A nanobody against an LCCL domain, one side chain at a time

A tryptophan sits in a loop of our target, with a tyrosine, a second tryptophan and an aspartate for neighbours. It belongs to an LCCL domain-containing protein from Roseibacterium elongatum, and our binder is a nanobody of 122 residues.

Here is the target: MLAVAGLAAPALADWTASPQSMGLAGQVGQGFPYQCPPTGAVSQVIWGSGHYTSDSAICPAAVHAGRIDVAPGGVVSVVVTGPQTAYGGISRFGVTSNAYGAWDQSYGFR

And here is the starting nanobody: QVQLQESGGGLVQAGGSLRLSCAVSGSFFSINSVGWYRQAPGKQREFVASITSGGSTYYRDSVKGRFTISRDNAKNTVYLQMNSLKPEDTAVYYCNAVTISIGDPGTRGNYWGQGTQVTVSS

Every structure and effect we discuss comes from computational prediction, and none has been confirmed by experiment. Residues are numbered sequentially along each chain, without an antibody numbering scheme.

At the start, the binder's CDR3 lies against that tryptophan, target Trp47, while CDR2 and framework Phe47 meet the target between Ala13 and Gly23. Each round makes one substitution in the nanobody and compares it with the reference, the best design so far.

We begin in CDR2 with Tyr58Arg, which is expected to reduce affinity sharply. The tyrosine packs against target Ala17 and Met22 and hydrogen-bonds to target Tyr34. With arginine, no reliable pose emerges. A flexible, charged chain is probably a poor replacement for a ring on this largely nonpolar patch.

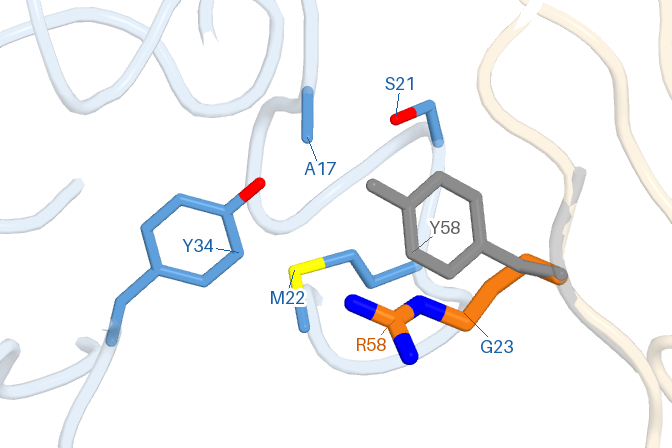
Tyr58Arg is overlaid on the earlier pose near target Ala17, Met22 and Tyr34, with the old side chain gray, the new one orange and target residues blue. In every panel, a dashed line is a polar contact in that particular model; the text follows the consensus of the predictions, so the two can differ.

Gly106Phe, in CDR3, is expected to reduce affinity. The glycine backbone hydrogen-bonds to target Trp47, whereas the phenylalanine variant cannot be placed with confidence. The loop may need a very small residue to approach so closely.

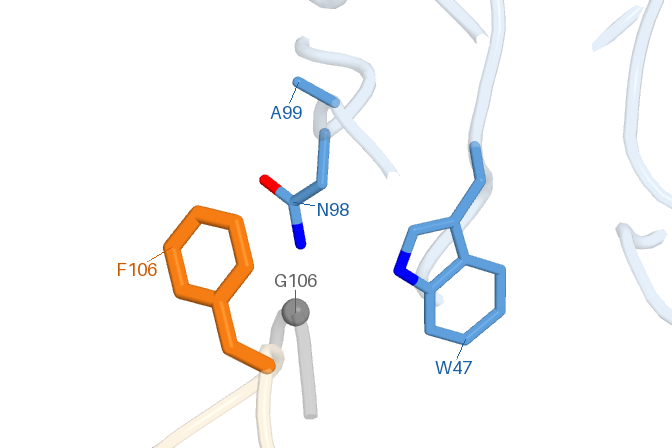
Gly106Phe is shown with target Trp47, Asn98 and Ala99.

Two residues along, Arg108Phe brings a large expected reduction in affinity. The arginine lies against target Trp47, Tyr100 and Trp103, hydrogen-bonds to target Thr53 and forms a salt bridge with target Asp55. Phenylalanine can supply neither polar interaction, and its pose is uncertain. Aromatic neighbours apparently do not make a ring welcome.

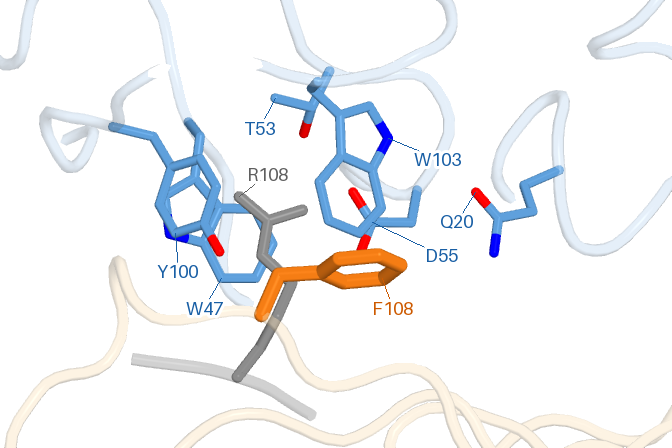
Arg108Phe is overlaid on the earlier pose among target Trp47, Thr53, Asp55, Tyr100 and Trp103.

In CDR1, Asn32Lys is expected to enhance affinity. The asparagine only grazes target Gln44 and Asp55. Lysine hydrogen-bonds to Gln44 and to the backbones of target Val45 and Asp55, and packs against target Trp47 and Asp55. Its reach seems to outweigh losses elsewhere: binder Ser56 gives up its hydrogen bonds to the target backbone, and binder Ile100 leaves Val45. Lys32 joins the reference.

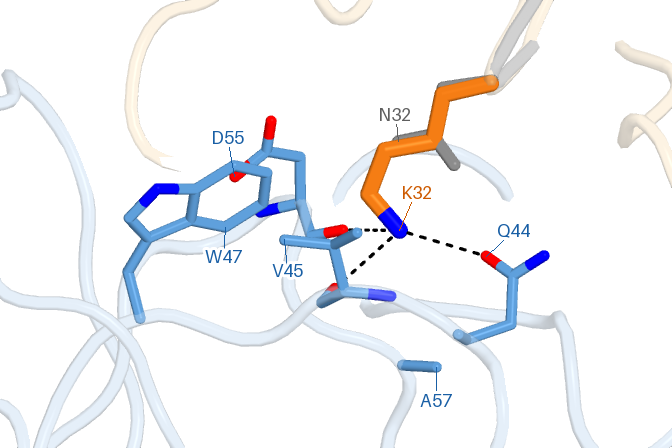
Asn32Lys is shown with target Gln44, Val45, Trp47 and Asp55.

With Gly106Leu, affinity is expected to fall. Leucine rests on target Asn98, and binder Ile100 regains target Val45, but the backbone hydrogen bond to target Trp47 disappears. As with phenylalanine, added bulk seems to interfere with the loop's close approach.

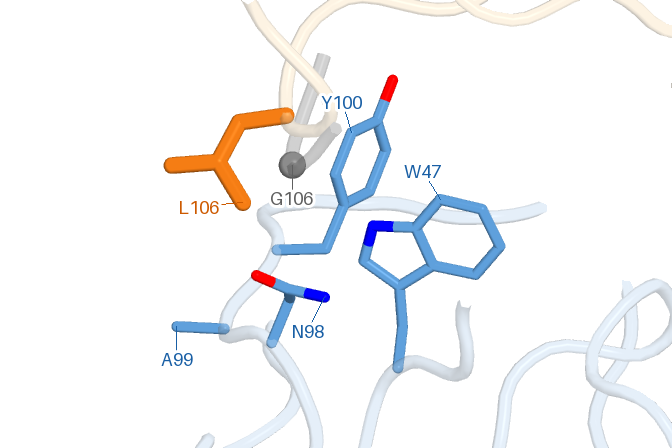
Gly106Leu is shown with target Trp47, Asn98 and Tyr100.

Next door, Pro105Asp is expected to reduce affinity greatly. The proline only brushes target Val45 and Trp47, and aspartate makes no lasting contact. Yet the pose shifts, and binder Gly106 loses its hydrogen bond to Trp47. Proline restricts the backbone, so its value may lie in shaping CDR3.

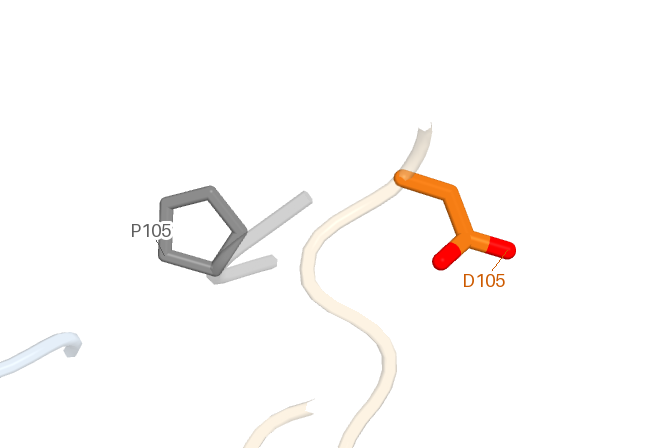
Pro105Asp is shown with the old binder overlaid on the new pose and no target residue near enough to draw.

Now Arg108Lys, which is expected to enhance affinity. Lysine keeps the three aromatic partners, the hydrogen bond to target Thr53 and the salt bridge with target Asp55. Its packing moves from Thr53 to Asp55, which binder Lys32 stops packing against. These small differences do not explain the gain, though a compact charged tip may fit better. We carry Lys108 forward alongside Lys32.

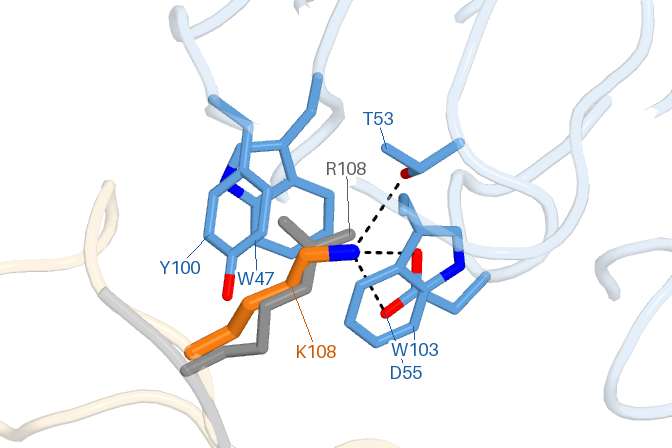
Arg108Lys is shown among target Trp47, Thr53, Asp55, Tyr100 and Trp103.

Back in CDR2, Ser50Thr is expected to reduce affinity. Both residues pack against target Ser21 and hydrogen-bond to its backbone, but the pose moves. Binder Ile100 gains packing on target Gln44 and a backbone hydrogen bond with target Val45, while binder Thr52 loses target Thr16 and binder Lys32 loses its bond to Gln44. Even an extra methyl group may be too much here.

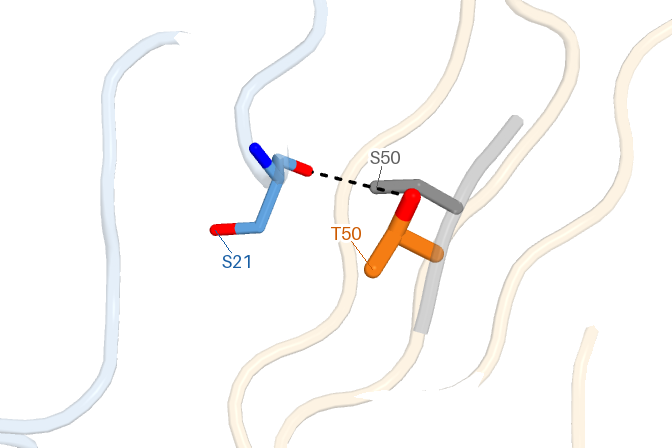
Ser50Thr is shown beside target Ser21.

Pro105Phe lowers the expected affinity. In the current reference, proline packs on target Val45, whereas phenylalanine only skims target Asn98. With both a charged and an aromatic replacement doing worse, proline's shape looks like the useful property.

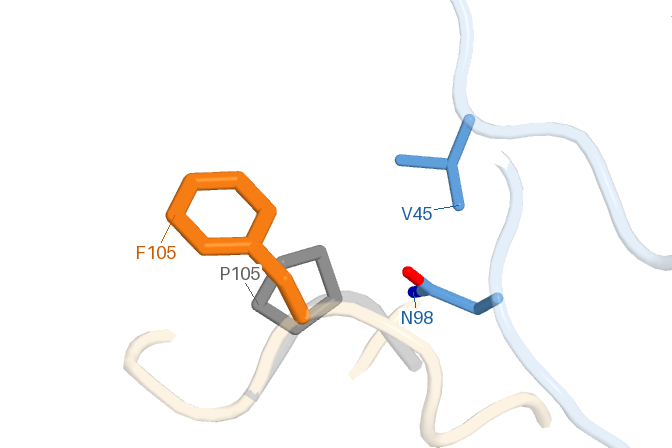
Pro105Phe is shown with target Val45 and Asn98.

For Ser50Glu, we see a steep expected drop in affinity. The serine's close fit against target Ser21 gives way to a complex with no dependable pose. A longer, charged side chain probably has no room there.

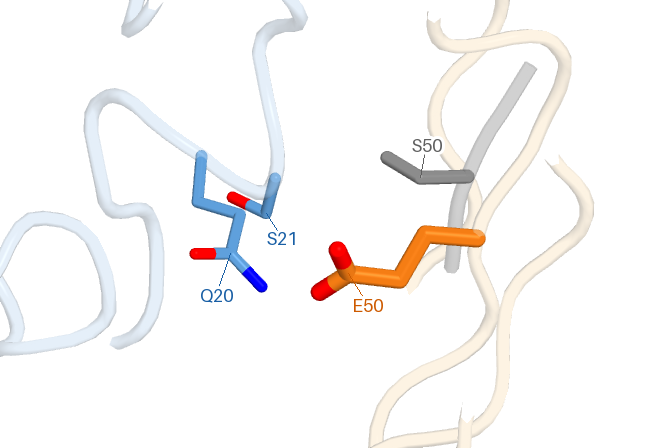
Ser50Glu is shown with target Gln20 and Ser21.

Tyr58Leu is expected to reduce affinity by a wide margin. The tyrosine now covers target Ala17, Ser21 and Met22 and still bonds to target Tyr34, while leucine leaves the pose unresolved. Hydrophobicity alone seems insufficient without the broad ring.

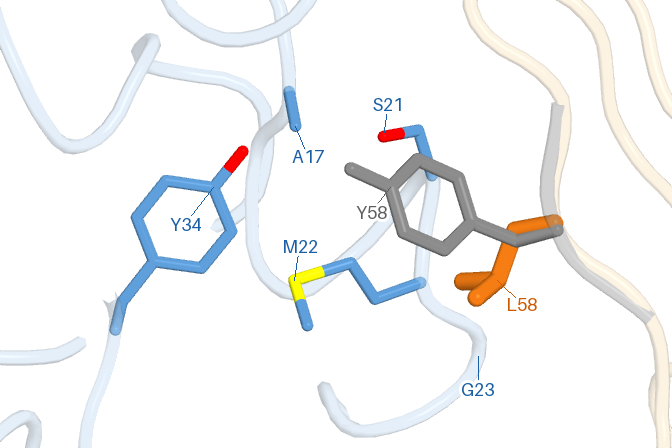
Tyr58Leu is overlaid on the earlier pose near target Ala17, Ser21, Met22 and Tyr34.

Then comes Ser50Pro, with a large expected loss of affinity. Proline has no hydroxyl to offer the backbone of target Ser21, and it may distort the binder's own backbone. No convincing pose is found.

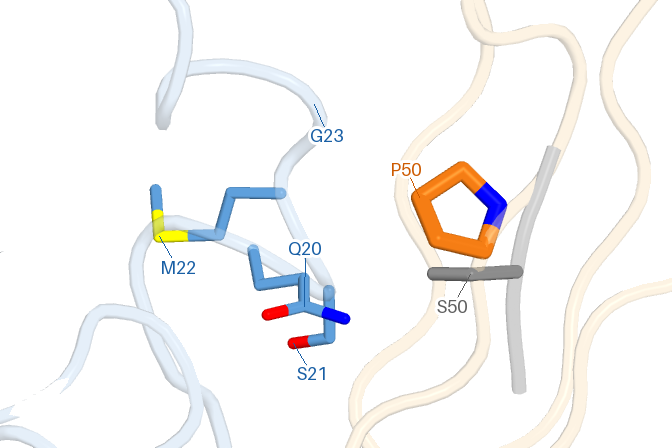
Ser50Pro is overlaid on the earlier pose beside target Gln20, Ser21 and Met22.

Ser56Thr, also in CDR2, is expected to reduce affinity. Serine packs against target Ala13, while threonine makes only glancing contact with target Ala13, Asp14 and Thr16. The branched side chain may be unable to settle as closely.

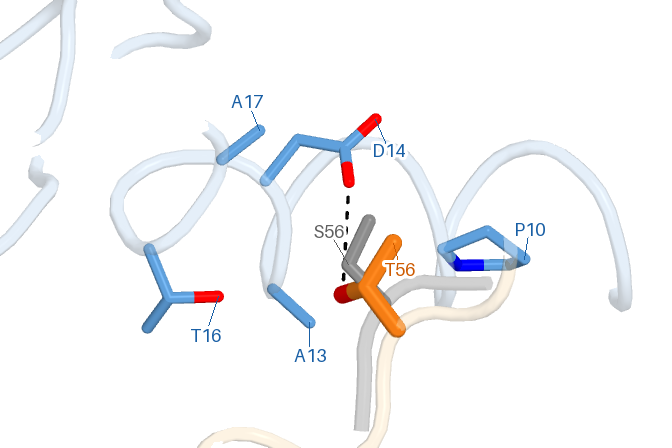
Ser56Thr is shown with target Ala13, Asp14 and Thr16.

In CDR3, Ile100Arg is expected to reduce affinity. Isoleucine packs on target Trp47, and arginine lies on target Val45 instead. Binder Ser56 trades its packing on target Ala13 for a hydrogen bond to target Asp14, and binder Lys32 loses its bond to the backbone of target Asp55. The long, charged chain may disturb the neighbouring lysine.

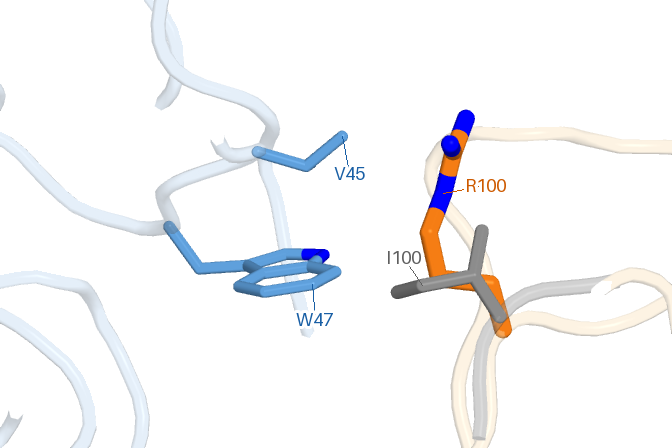
Ile100Arg is shown with target Val45 and Trp47.

At the same position, Ile100Thr is expected to enhance affinity greatly. Threonine leaves target Trp47, packs on target Gln44 and makes a backbone-to-backbone hydrogen bond with target Val45. As the pose shifts, binder Lys32 exchanges its Gln44 bond and Trp47 packing for contact with target Thr16. Binder Thr52 swaps its hydrogen bond from Thr16 to target Asp14 and packs on target Ala17.

A small polar residue seems to let the whole interface settle differently. The Val45 bond is unlikely to be the full explanation, since it also appeared with Ser50Thr. Thr100 joins the two lysines in the reference.

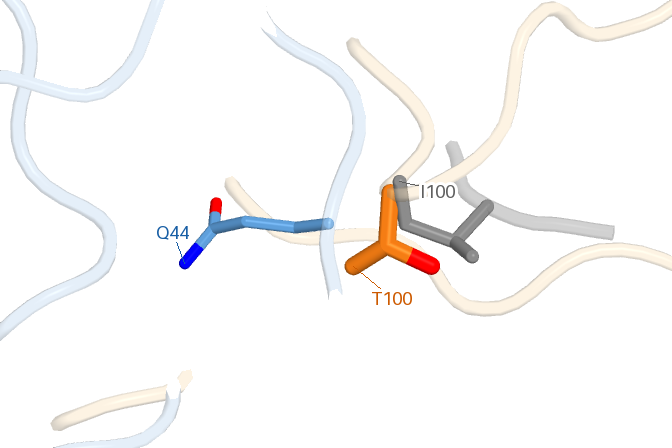
Ile100Thr is shown beside target Gln44, with the old binder overlaid on the new pose.

Ser50Lys is expected to reduce affinity severely. The nanobody takes a different pose, in which lysine meets target Tyr100 and the backbone of target Ala102, and the serine's hold on target Ser21 is gone. Those new contacts probably reflect displacement from a spot too tight for lysine.

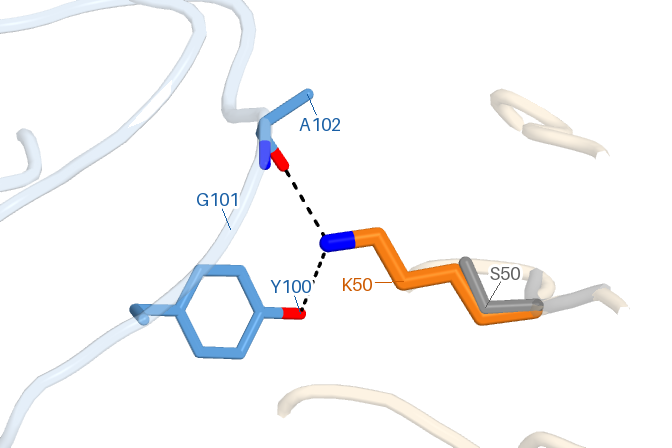
Ser50Lys is shown with target Tyr100, Gly101 and Ala102, with the old binder overlaid on the new pose.

With Tyr58His, the expected reduction in affinity is large. Tyrosine covers target Ala17, Ser21 and Met22, but histidine ends up in another pose, against target Ala102 and hydrogen-bonded to target Asp104. A smaller, more polar ring apparently cannot hold the original patch.

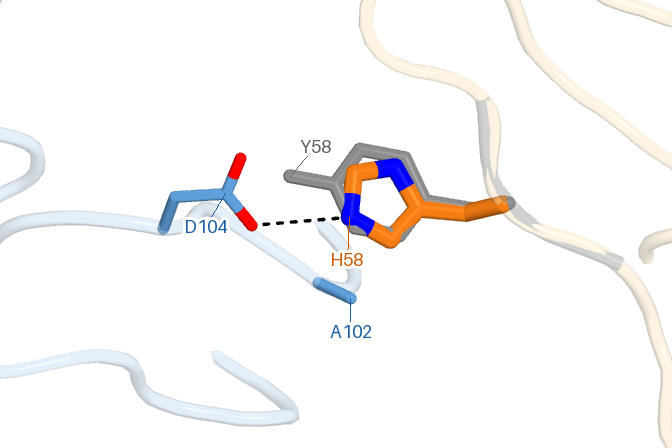
Tyr58His is shown with target Ala102 and Asp104, with the old binder overlaid on the new pose.

Thr100Val is expected to reduce affinity substantially. Valine packs on target Val45 and Trp47, much as the starting isoleucine did, and threonine's Gln44 contact and backbone bond vanish. Binder Lys32 returns to target Gln44 and Trp47, and binder Thr52 loses target Asp14. Valine is almost the same shape as threonine, which suggests that the hydroxyl matters, beyond small size alone.

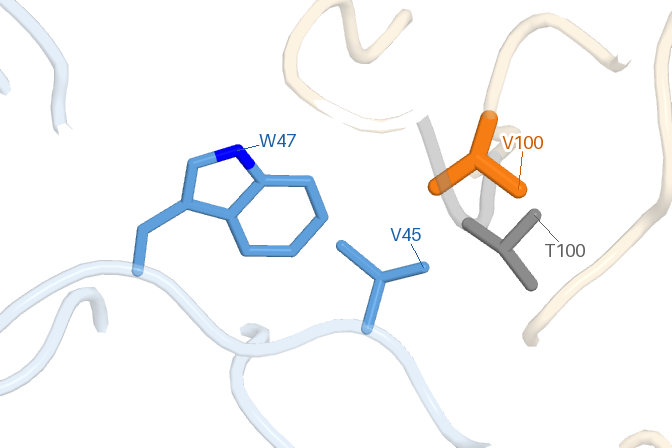
Thr100Val is shown with target Val45 and Trp47, with the old binder overlaid on the new pose.

Ser101Tyr, in CDR3, is expected to reduce affinity markedly. Serine only brushes target Val45, and tyrosine finds no steady partner. Meanwhile, binder Lys32 loses target Thr16 and binder Lys108 loses its bond to target Thr53. The bulky ring may unsettle the loop, though its own contacts do not show how.

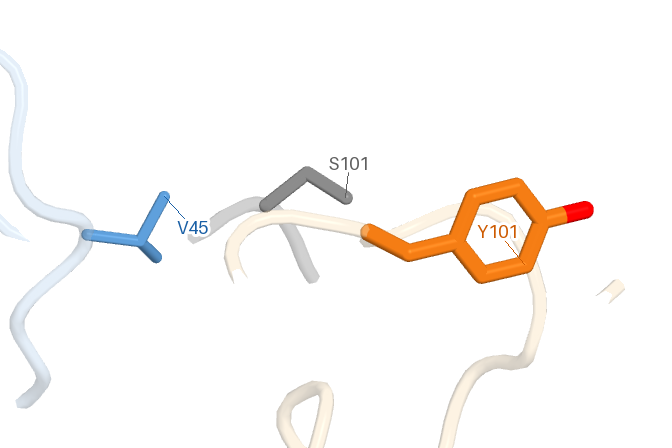
Ser101Tyr is shown beside target Val45.

The best design therefore carries Asn32Lys, Ile100Thr and Arg108Lys. Its interface is modelled with confidence, and its predicted affinity is far above that of the start.

Here is its sequence: QVQLQESGGGLVQAGGSLRLSCAVSGSFFSIKSVGWYRQAPGKQREFVASITSGGSTYYRDSVKGRFTISRDNAKNTVYLQMNSLKPEDTAVYYCNAVTTSIGDPGTKGNYWGQGTQVTVSS

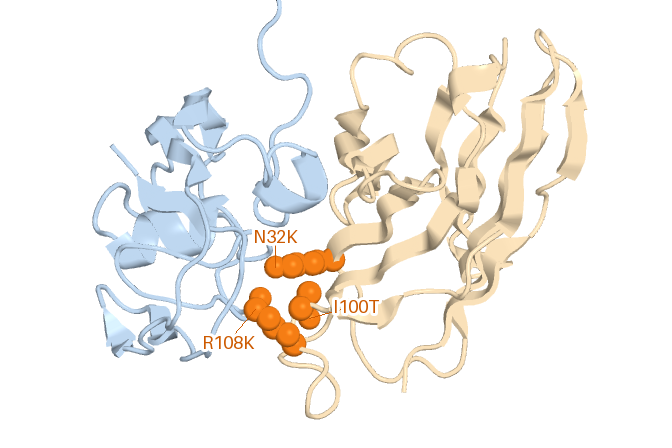
The final complex shows the target in pale blue and the binder in pale orange, with the side chains that differ from the start as orange spheres.

So what does this target want? The predictions favor a positive charge at binder position 108, preferably lysine, lying among target Trp47, Tyr100 and Trp103 and pairing with target Asp55. They favor another lysine at 32 to reach the Asp55 backbone, and a small, polar threonine at 100 beside target Gln44 and Val45.

In CDR2, they favor tyrosine at 58 over target Ala17, Ser21 and Met22, with serine at 50 against Ser21 and serine at 56 near target Asp14. Binder Phe47, Thr52, Ile102 and Asn110 also contribute contacts, although no round varies them.

The predictions argue against enlarging binder Ser50, Ser56, Ser101 or Gly106, replacing Pro105 or Tyr58, removing the charge at 108, or putting a purely hydrophobic or long, charged side chain at 100. Despite the site's aromatic character, every phenylalanine or tyrosine introduced lowers the predicted affinity, and the gains come from well-placed polar and charged residues.